Q: The target is an endoribonuclease L-PSP/chorismate mutase-like protein from Hypocreales: MSSKQPVNRANFSSPLFSEAIIHNGLVYCSGKIGKDPKTGKLVGDDVAEQTKAALNLLASVLQAAGSDLTKMLKCNIFLTNMSDFAAMNAAYTAIVPDPKPARICVSVSDLGLGAKIEIDCIAIVQDAGYD

The starting antibody Fv is: VH: EVQLVQSGAEVKKPGESLRISCKGSGYYLLALDIEWVRQMPGKGLEWMGDIDFLLDKATYSPSFQGHVTISADKSISTAYLQWSSLKASDTAMYYCARQVEIRGKYFAYWGQGTLVTVSS VL: DIVMTQTPLSLPVTPGEPASISCKSSQSLLNKKNGKNFLTWYLQKPGQSPQLLIYWGPNRASGVPDRFSGSGSGTDFTLKISRVEAEDVGVYYCQNLLSPPPTFGQGTKLEIK

Here is the predicted structure of the unmutated complex.
Amino acid sequence: MSSKQPVNRANFSSPLFSEAIIHNGLVYCSGKIGKDPKTGKLVGDDVAEQTKAALNLLASVLQAAGSDLTKMLKCNIFLTNMSDFAAMNAAYTAIVPDPKPARICVSVSDLGLGAKIEIDCIAIVQDAGYD
Amino acid sequence: EVQLVQSGAEVKKPGESLRISCKGSGYYLLALDIEWVRQMPGKGLEWMGDIDFLLDKATYSPSFQGHVTISADKSISTAYLQWSSLKASDTAMYYCARQVEIRGKYFAYWGQGTLVTVSS
Amino acid sequence: DIVMTQTPLSLPVTPGEPASISCKSSQSLLNKKNGKNFLTWYLQKPGQSPQLLIYWGPNRASGVPDRFSGSGSGTDFTLKISRVEAEDVGVYYCQNLLSPPPTFGQGTKLEIK
């Protein structure tokens, strides 16, 4: 027990980071931009669509860690333009279950692939209770 | 436990419409991706397509593109496979399946199958 | 599309004897970045849904007896049963999971002789 445990989905590999790290009952997820998991490209130019795609990727990583979106404790949200705040929130509230995690949302100058949003999270990991 | 429960067997005539369902239950994992597999009588397994519940986006095998519609209702954890106009060649067993990866282990869950018979 | 070719298509076996099933893909299923071969094996017993046996190369799924083993890499894969039992009867399928569409092999029907 004890040492940090990497979590990477089977089709993910990077020399720079793990998709998530588990330690002491928490999973720490790397940020996700709004990619289509099958093409690897942004789902489109709409921030609401990108929010859904980013949350979909986080949900997949959380599942791989033995967690899910209902277990999120903290979300960090990065937008390239705060004018997208309302559209992002609409997509976010439709997908993220209650009670909502603690959250910060700030603007940044740029994100990978010209994305409009990036999201990371910290969540609770249930111990080995999977059958 | 994860379970996929499919709707019951169907007997239809050519030209009729049909929608069959696959409902997931058990331990709640939100990254849900349900696939459909056809097995014609006496034949092997054929991947038809899948649906990403959060993106509400279906992907199809080229052989099935335009011939079926895959959809989902994430509020009830249910995927659908539907035809607007059945053909006799659509007679087959249809399975839904879900594959999940948890902490380096891989799990595959299959529905019990829905037999669709299309005859004049 | 990646074509998955299984041999033999029919495999009569005497109980207690070993069995071997080949699956060849038209393209490599090896993910070079992580070393995993994105291929799975399923068993469909008579009248049942398919069940997972082997994933990502040699890994046995939960509850699968150790008489089942998977090997191979790239384009050539083998499923072995060290000692066939009556309950192993059914059709065995390999499946590509590397790239869409995730195609199946034609199936190998294992029968007791």
């Amino acid at each position: 027990m004890s040492s940090k445990q990497p979590v990477n989905r089977a089709n993910f590999s990077s020399p720079l980071f793990s998709e998530a790290i588990i330690h002491n009952g928490l999973v720490y997820c790397s940020g996700k931009i709004g990619k289509d998991p099958k093409t690897g490209k942004l789902v489109g130019d709409d921030v609401a669509e990108q929010t859904k795609a980013a949350l979909n990727l986080l949900a997949s990583v959380l599942q791989a860690a033995g967690s899910d979106l209902t277990k999120m404790l903290k979300c960090n949200i990065f937008l390239t333009n705060m004018s997208d705040f309302a559209a992002m929130n609409a997509a976010y509230t439709a997908i993220v279950p209650d009670p909502k995690p603690a959250r910060i949302c700030v603007s940044v100058s740029d994100l990978g692939l010209g994305a409009k949003i990036e999201i990371d999270c910290i969540a609770i990991v249930q111990d080995a209770g999977y059958d | 436990e994860v379970q996929l429960v499919q709707s019951g067997a169907e007997v239809k005539k050519p030209g009729e419409s049909l929608r069959i369902s696959c409902k997931g239950s058990g331990y709640y994992l939100l990254a849900l991706d349900i696939e459909w597999v056809r097995q014609m009588p006496g034949k092997g397994l054929e991947w038809m397509g899948d649906i990403d519940f959060l993106l509400d986006k279906a992907t199809y095998s080229p052989s099935f593109q335009g011939h079926v519609t895959i959809s989902a209702d994430k509020s009830i954890s249910t995927a659908y496979l539907q035809w607007s106009s059945l053909k006799a060649s659509d007679t087959a067993m249809y399975y839904c399946a879900r594959q999940v990866e948890i902490r380096g282990k891989y799990f595959a869950y299959w529905g019990q199958g829905t037999l669709v018979t299309v005859s004049s | 599309d990646i074509v998955m070719t299984q041999t033999p298509l029919s495999l009569p076996v005497t109980p207690g004897e070993p069995a071997s099933i080949s699956c060849k893909s038209s393209q490599s299923l090896l993910n070079k970045k992580n070393g995993k071969n994105f291929l799975t094996w399923y068993l469909q017993k008579p009248g049942q849904s398919p069940q997972l046996l082997i994933y990502w190369g040699p890994n046995r799924a939960s509850g699968v007896p150790d008489r089942f083993s998977g090997s191979g890499s790239g384009t050539d894969f083998t499923l072995k049963i060290s000692r066939v039992e009556a309950e192993d009867v059914g059709v065995y399928y390999c499946q590509n999971l590397l790239s869409p569409p995730p195609t199946f092999g034609q199936g190998t029907k294992l029968e007791i002789k």

Where do they meet?

A: The heavy chain covers the target's helical stretch from Lys52 to Ala65 and nearby loops, and both chains reach its Arg9 to Ser13 loop. Every structure and outcome here is a computed prediction, with nothing measured. Antibody residues carry H: or L: and are numbered sequentially along each chain; unprefixed residues are the target's.

Q: H:Val100 rests against Gln63, and L:Trp56 against Ala10. Does the first round, H:p.Val100Asp + L:p.Trp56Tyr, improve, impair or maintain binding?

A: It likely impairs it greatly. No reliable pose emerges, and either replacement could be responsible.

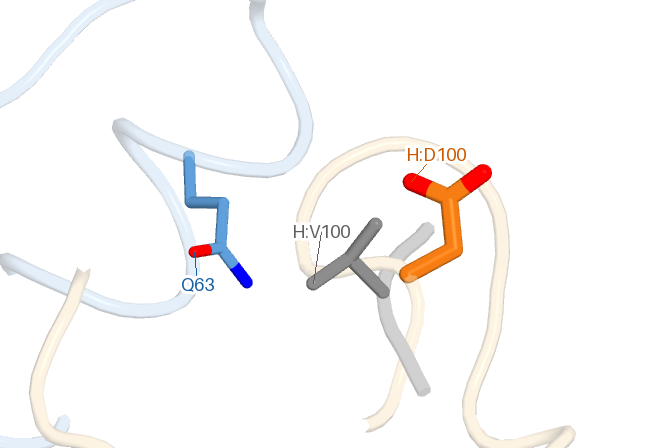
H:p.Val100Asp beside Gln63, overlaid on the earlier pose, with the old side chain gray, the new one orange and target residues blue. The close-ups each come from a single predicted structure, whose polar contacts are dashed; a bond that most other predictions lack is treated as absent in the text.

Q: H:Tyr28 lies against Thr70. How does H:p.Tyr28Phe compare with the working design?

A: Predicted binding is far weaker, with no dependable placement. Only the hydroxyl is removed, so it seems important, though the contacts don't show why.

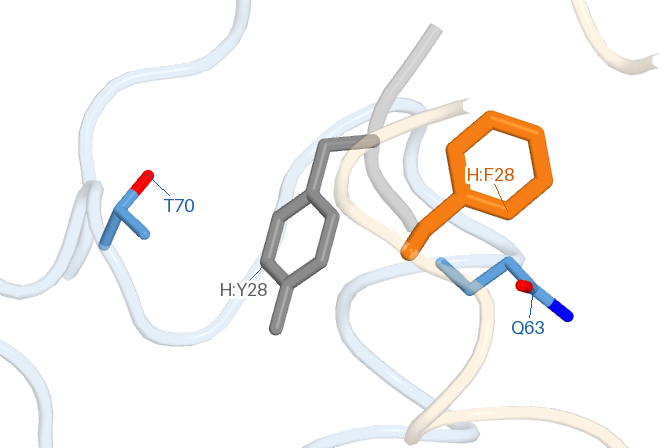
H:p.Tyr28Phe on the earlier pose, with Gln63 and Thr70.

Q: H:Leu30 nestles among Asp68, Leu69 and Pro97. Does H:p.Leu30Phe make a better binder?

A: No, it is predicted to be about the same, and isn't kept. The ring just grazes Leu69, and H:Leu55 loses Asn56, suggesting some of this packing is dispensable.

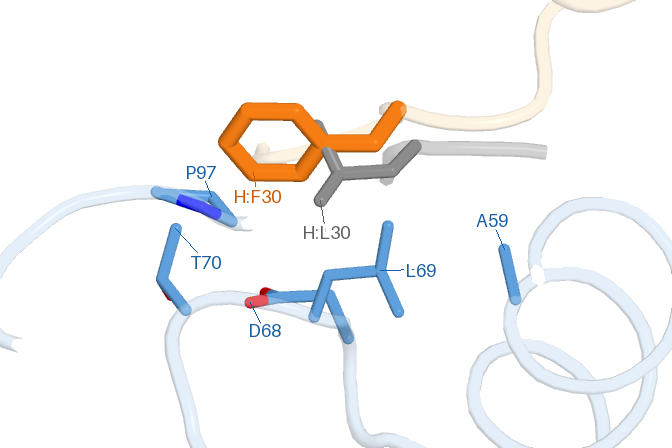
H:p.Leu30Phe with Asp68, Leu69 and Pro97.

Q: H:Leu54 contacts Asn56 and Ile95. What is your estimate for H:p.Leu54Arg?

A: It likely impairs binding severely. The pose becomes uncertain, perhaps because a long, charged side chain suits this partly nonpolar spot poorly.

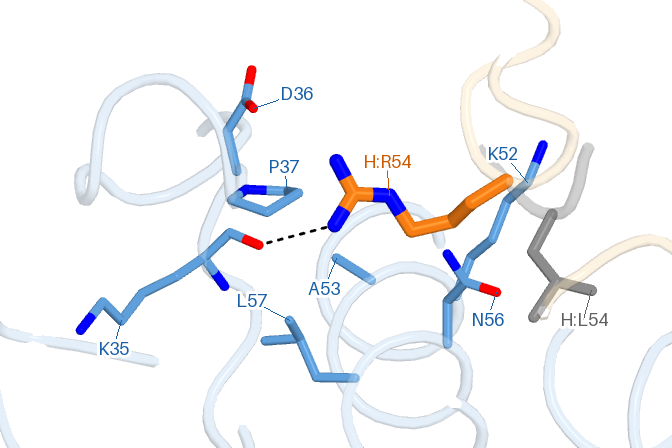
H:p.Leu54Arg with Asp36, Lys52 and Asn56.

Q: L:Phe38 covers Ala10 and Asn11, while H:Leu30 still meets Asp68, Leu69 and Pro97. How does H:p.Leu30Met + L:p.Phe38Gly bind?

A: More weakly than the working design, by prediction. Methionine brushes Leu69, and glycine makes no lasting contact. L:Asn31 gains a hydrogen bond to Ala10's backbone, but H:Glu101 loses Arg9 and Ala10. Removing the ring may loosen this patch, though neither replacement is isolated.

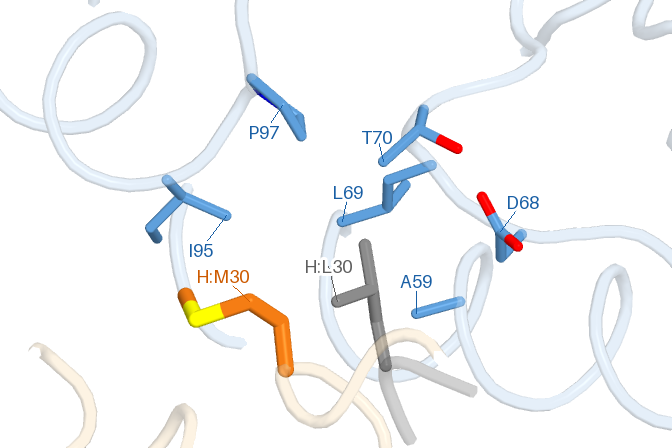
H:p.Leu30Met with Asp68, Leu69 and Pro97.

Q: H:Glu101 lies along Arg9 and Ala10, hydrogen-bonding to the latter's backbone. Is H:p.Glu101Ala a better binder?

A: No, a much worse one is predicted, without a settled pose. Alanine cannot supply that side-chain bond, which may be an anchor.

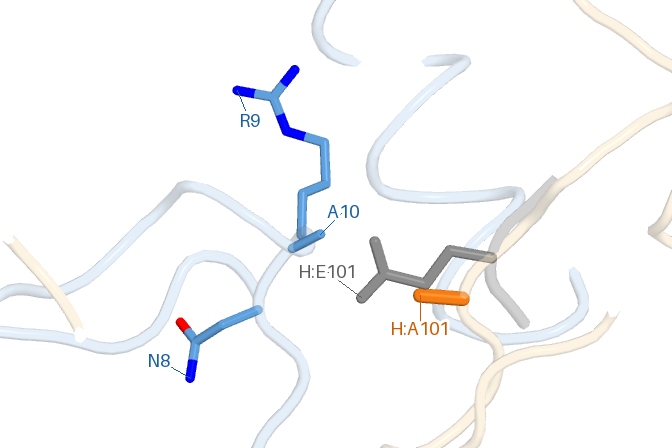
H:p.Glu101Ala with Asn8, Arg9 and Ala10.

Q: Back at H:Leu54, against Asn56 and Ile95, does H:p.Leu54Lys help, hurt or change nothing?

A: It likely hurts binding badly. As with arginine, no convincing complex forms, again suggesting that positive charge is unwelcome here.

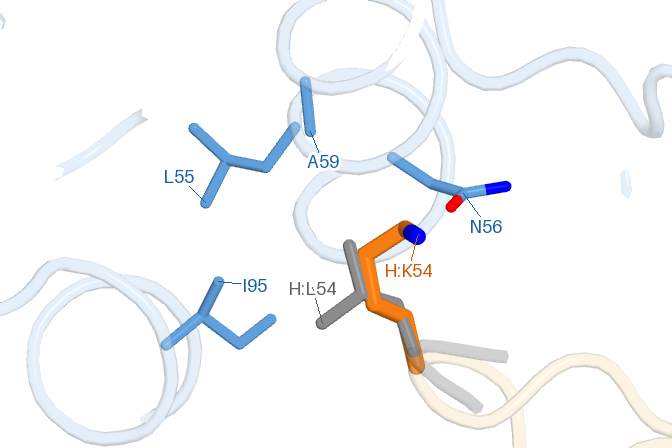
H:p.Leu54Lys on the earlier pose, with Asn56 and Ile95.

Q: L:Trp56 sits against Ala10. How does L:p.Trp56Met compare with the working design?

A: It is expected to bind far more weakly, and its placement is unresolved. A flexible chain probably cannot substitute for the broad, rigid ring.

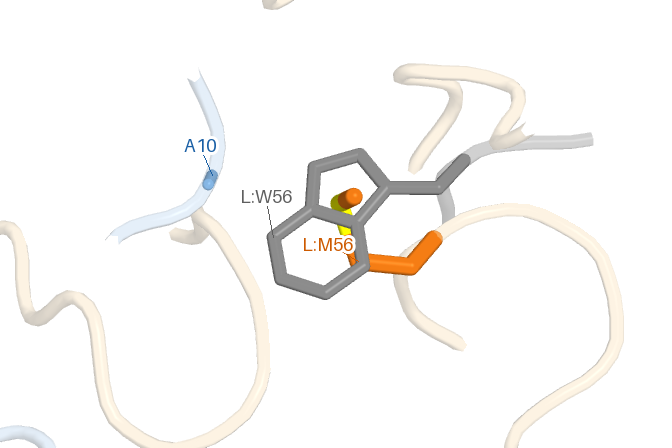
L:p.Trp56Met with Ala10.

Q: L:Lys33 leans on Ser13 and makes a backbone hydrogen bond with it. Does L:p.Lys33Tyr make a better binder?

A: No, a worse one in the prediction. Tyrosine only skims Ser13, H:Glu101 loses Arg9 and its bond to Ala10, and H:Leu55 loses Asn56. The bulky ring may shift the wider interface.

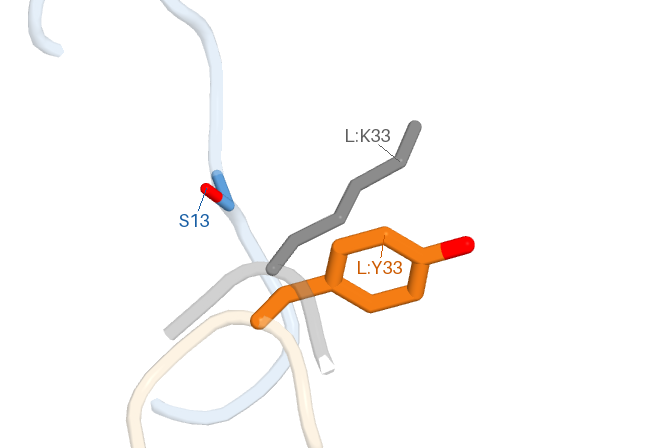
L:p.Lys33Tyr with Ser13.

Q: H:Ile102 touches Tyr130. What effect do you expect from H:p.Ile102Phe?

A: It likely impairs binding sharply, leaving no trustworthy pose. The space may fit a compact, branched side chain better than a ring.

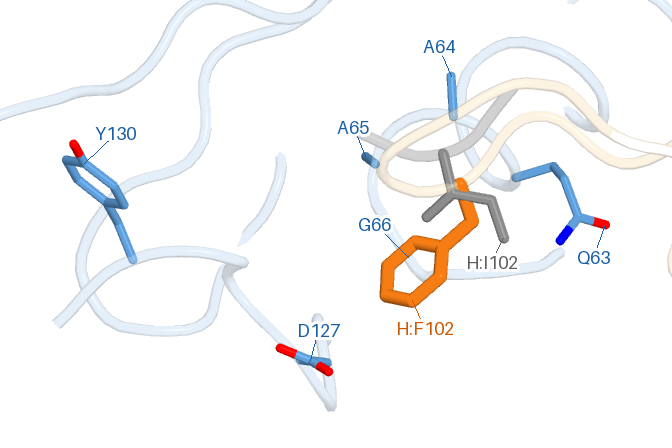
H:p.Ile102Phe with Gln63, Ala64 and Tyr130.

Q: How does H:p.Leu54Ile, at that same contact with Asn56 and Ile95, compare?

A: It is predicted to bind more tightly and becomes the working design. Isoleucine sits against Asn56. Branching nearer the backbone may improve the fit, but no added contact explains the gain.

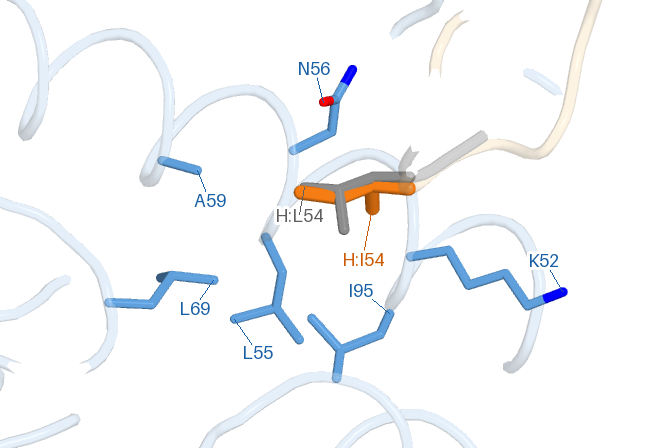
H:p.Leu54Ile with Leu55, Asn56 and Ile95.

Q: H:Glu101 still touches Arg9 and bonds to Ala10's backbone. Does H:p.Glu101Lys improve the binder?

A: No, modelled binding is far worse, with no clear pose. Lysine reverses the charge near Arg9 and, like alanine, cannot accept that hydrogen bond, a plausible shared cause.

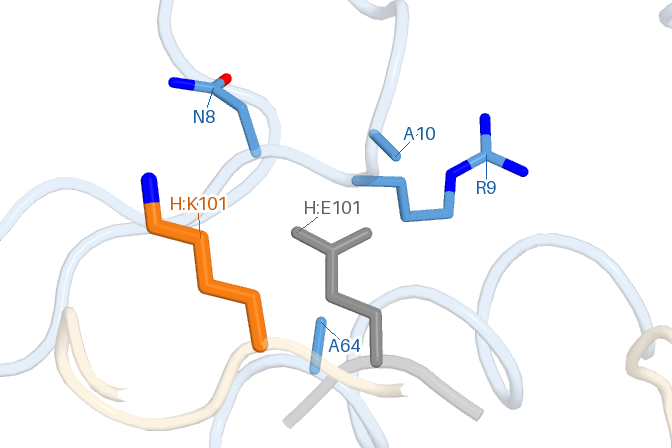
H:p.Glu101Lys with Asn8, Arg9 and Ala10.

Q: With H:Ile102 against Tyr130, does H:p.Ile102Trp strengthen, weaken or preserve binding?

A: It likely weakens it greatly. The antibody finds no secure position, and two aromatic replacements now point toward crowding.

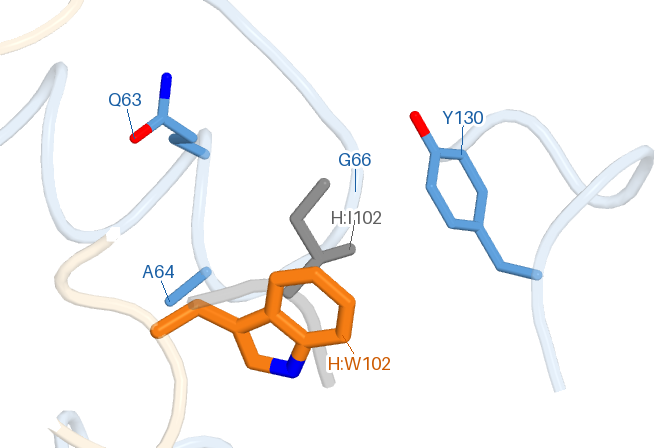
H:p.Ile102Trp on the earlier pose, with Ala64 and Tyr130.

Q: H:Tyr27 now grazes Asp68, and L:Asn34 hydrogen-bonds to Ala10's backbone. How does H:p.Tyr27Asn + L:p.Asn34Leu bind?

A: Far more weakly than the working design, as computed. H:Asn27 hydrogen-bonds to Gln126 and L:Leu34 meets Asn11 and Ser13, but the bond to Ala10 goes, as does L:Phe38's contact there. Those losses may matter, though this round cannot separate the replacements.

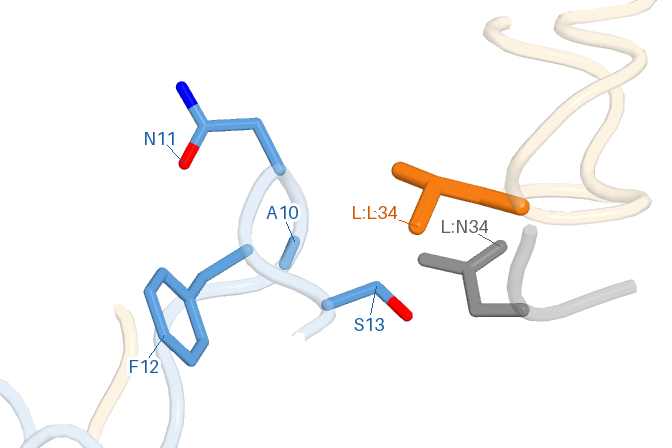
L:p.Asn34Leu with Ala10, Asn11 and Ser13.

Q: Given L:Asn34's bond to Ala10's backbone, does L:p.Asn34Ser make a better binder?

A: Yes, it is predicted to, and it joins the working design. Serine keeps the bond, perhaps fitting more easily because it is shorter.

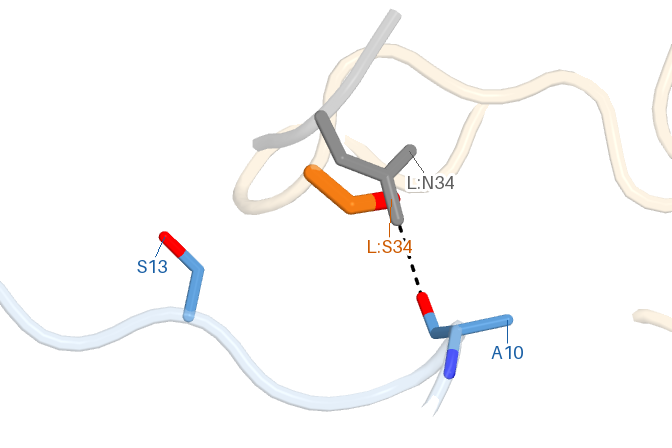
L:p.Asn34Ser with Ala10 and Ser13.

Q: H:Arg103 now contacts Ile22, Ala65 and Tyr130, and bonds backbone to backbone with Ala64. What is your estimate for H:p.Arg103Leu?

A: It likely impairs binding heavily, and no credible pose remains. Leucine could still make the backbone bond, so arginine's reach or charge probably matters.

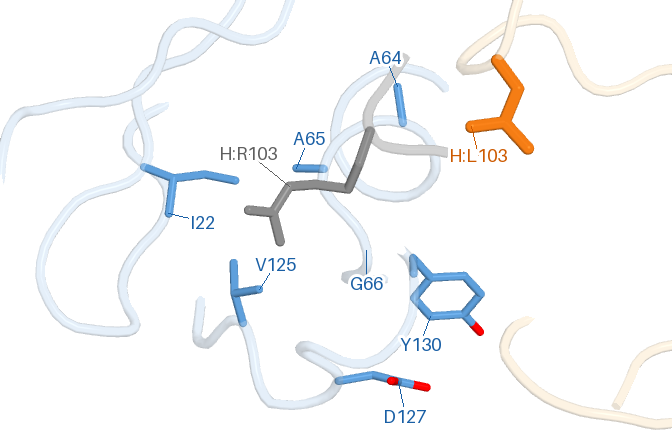
H:p.Arg103Leu on the earlier pose, with Ile22, Ala65 and Tyr130.

Q: H:Asp52 hydrogen-bonds to Asn56, while L:Pro100 has no consistent target contact. How does H:p.Asp52Asn + L:p.Pro100Val compare?

A: It is predicted to bind more tightly than the working design, so both are kept. H:Asn52 retains the bond, and L:Val100 lightly touches Lys38. Removing a charge or relaxing the light-chain loop might help, but neither can be credited alone.

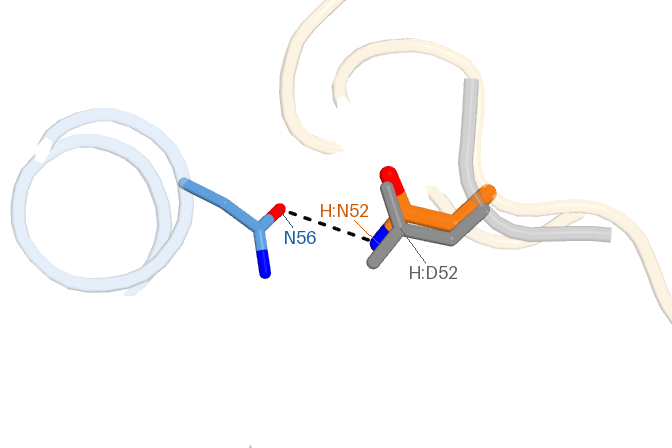
H:p.Asp52Asn with Asn56.

Q: Which design is best overall?

A: The one carrying H:p.Asp52Asn + H:p.Leu54Ile + L:p.Asn34Ser + L:p.Pro100Val, predicted with a confident interface to bind far better than the start: VH: EVQLVQSGAEVKKPGESLRISCKGSGYYLLALDIEWVRQMPGKGLEWMGDINFILDKATYSPSFQGHVTISADKSISTAYLQWSSLKASDTAMYYCARQVEIRGKYFAYWGQGTLVTVSS VL: DIVMTQTPLSLPVTPGEPASISCKSSQSLLNKKSGKNFLTWYLQKPGQSPQLLIYWGPNRASGVPDRFSGSGSGTDFTLKISRVEAEDVGVYYCQNLLSVPPTFGQGTKLEIK

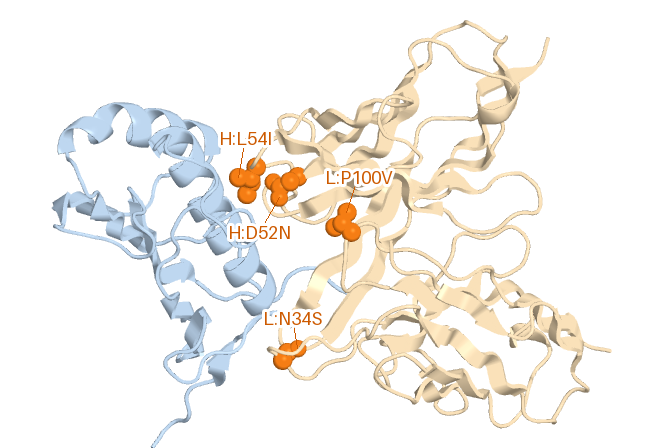
The final complex, target pale blue and antibody pale orange, with side chains that differ from the start as orange spheres.

Q: What does this target want from a binder?

A: Around Ala10, the predictions favor hydrogen bonds to the target backbone from H:Glu101 and a small, polar L:Ser34, flanked by L:Trp56, L:Lys33 and probably L:Phe38. Along the helix, they favor branched, nonpolar H:Ile54 beside a hydrogen-bonding partner for Asn56 at H:52. They also favor keeping H:Tyr28 with its hydroxyl, compact H:Ile102 and long H:Arg103. Salt bridges from H:Asp50 to Lys38 and H:Lys57 to Asp36 appear in both the starting and final models, though no round tests them.

They disfavor positive charge at H:54, large rings at H:102, and giving up the hydrogen bonds to Ala10. The predicted gains come from modest replacements that leave the existing hydrogen bonds in place.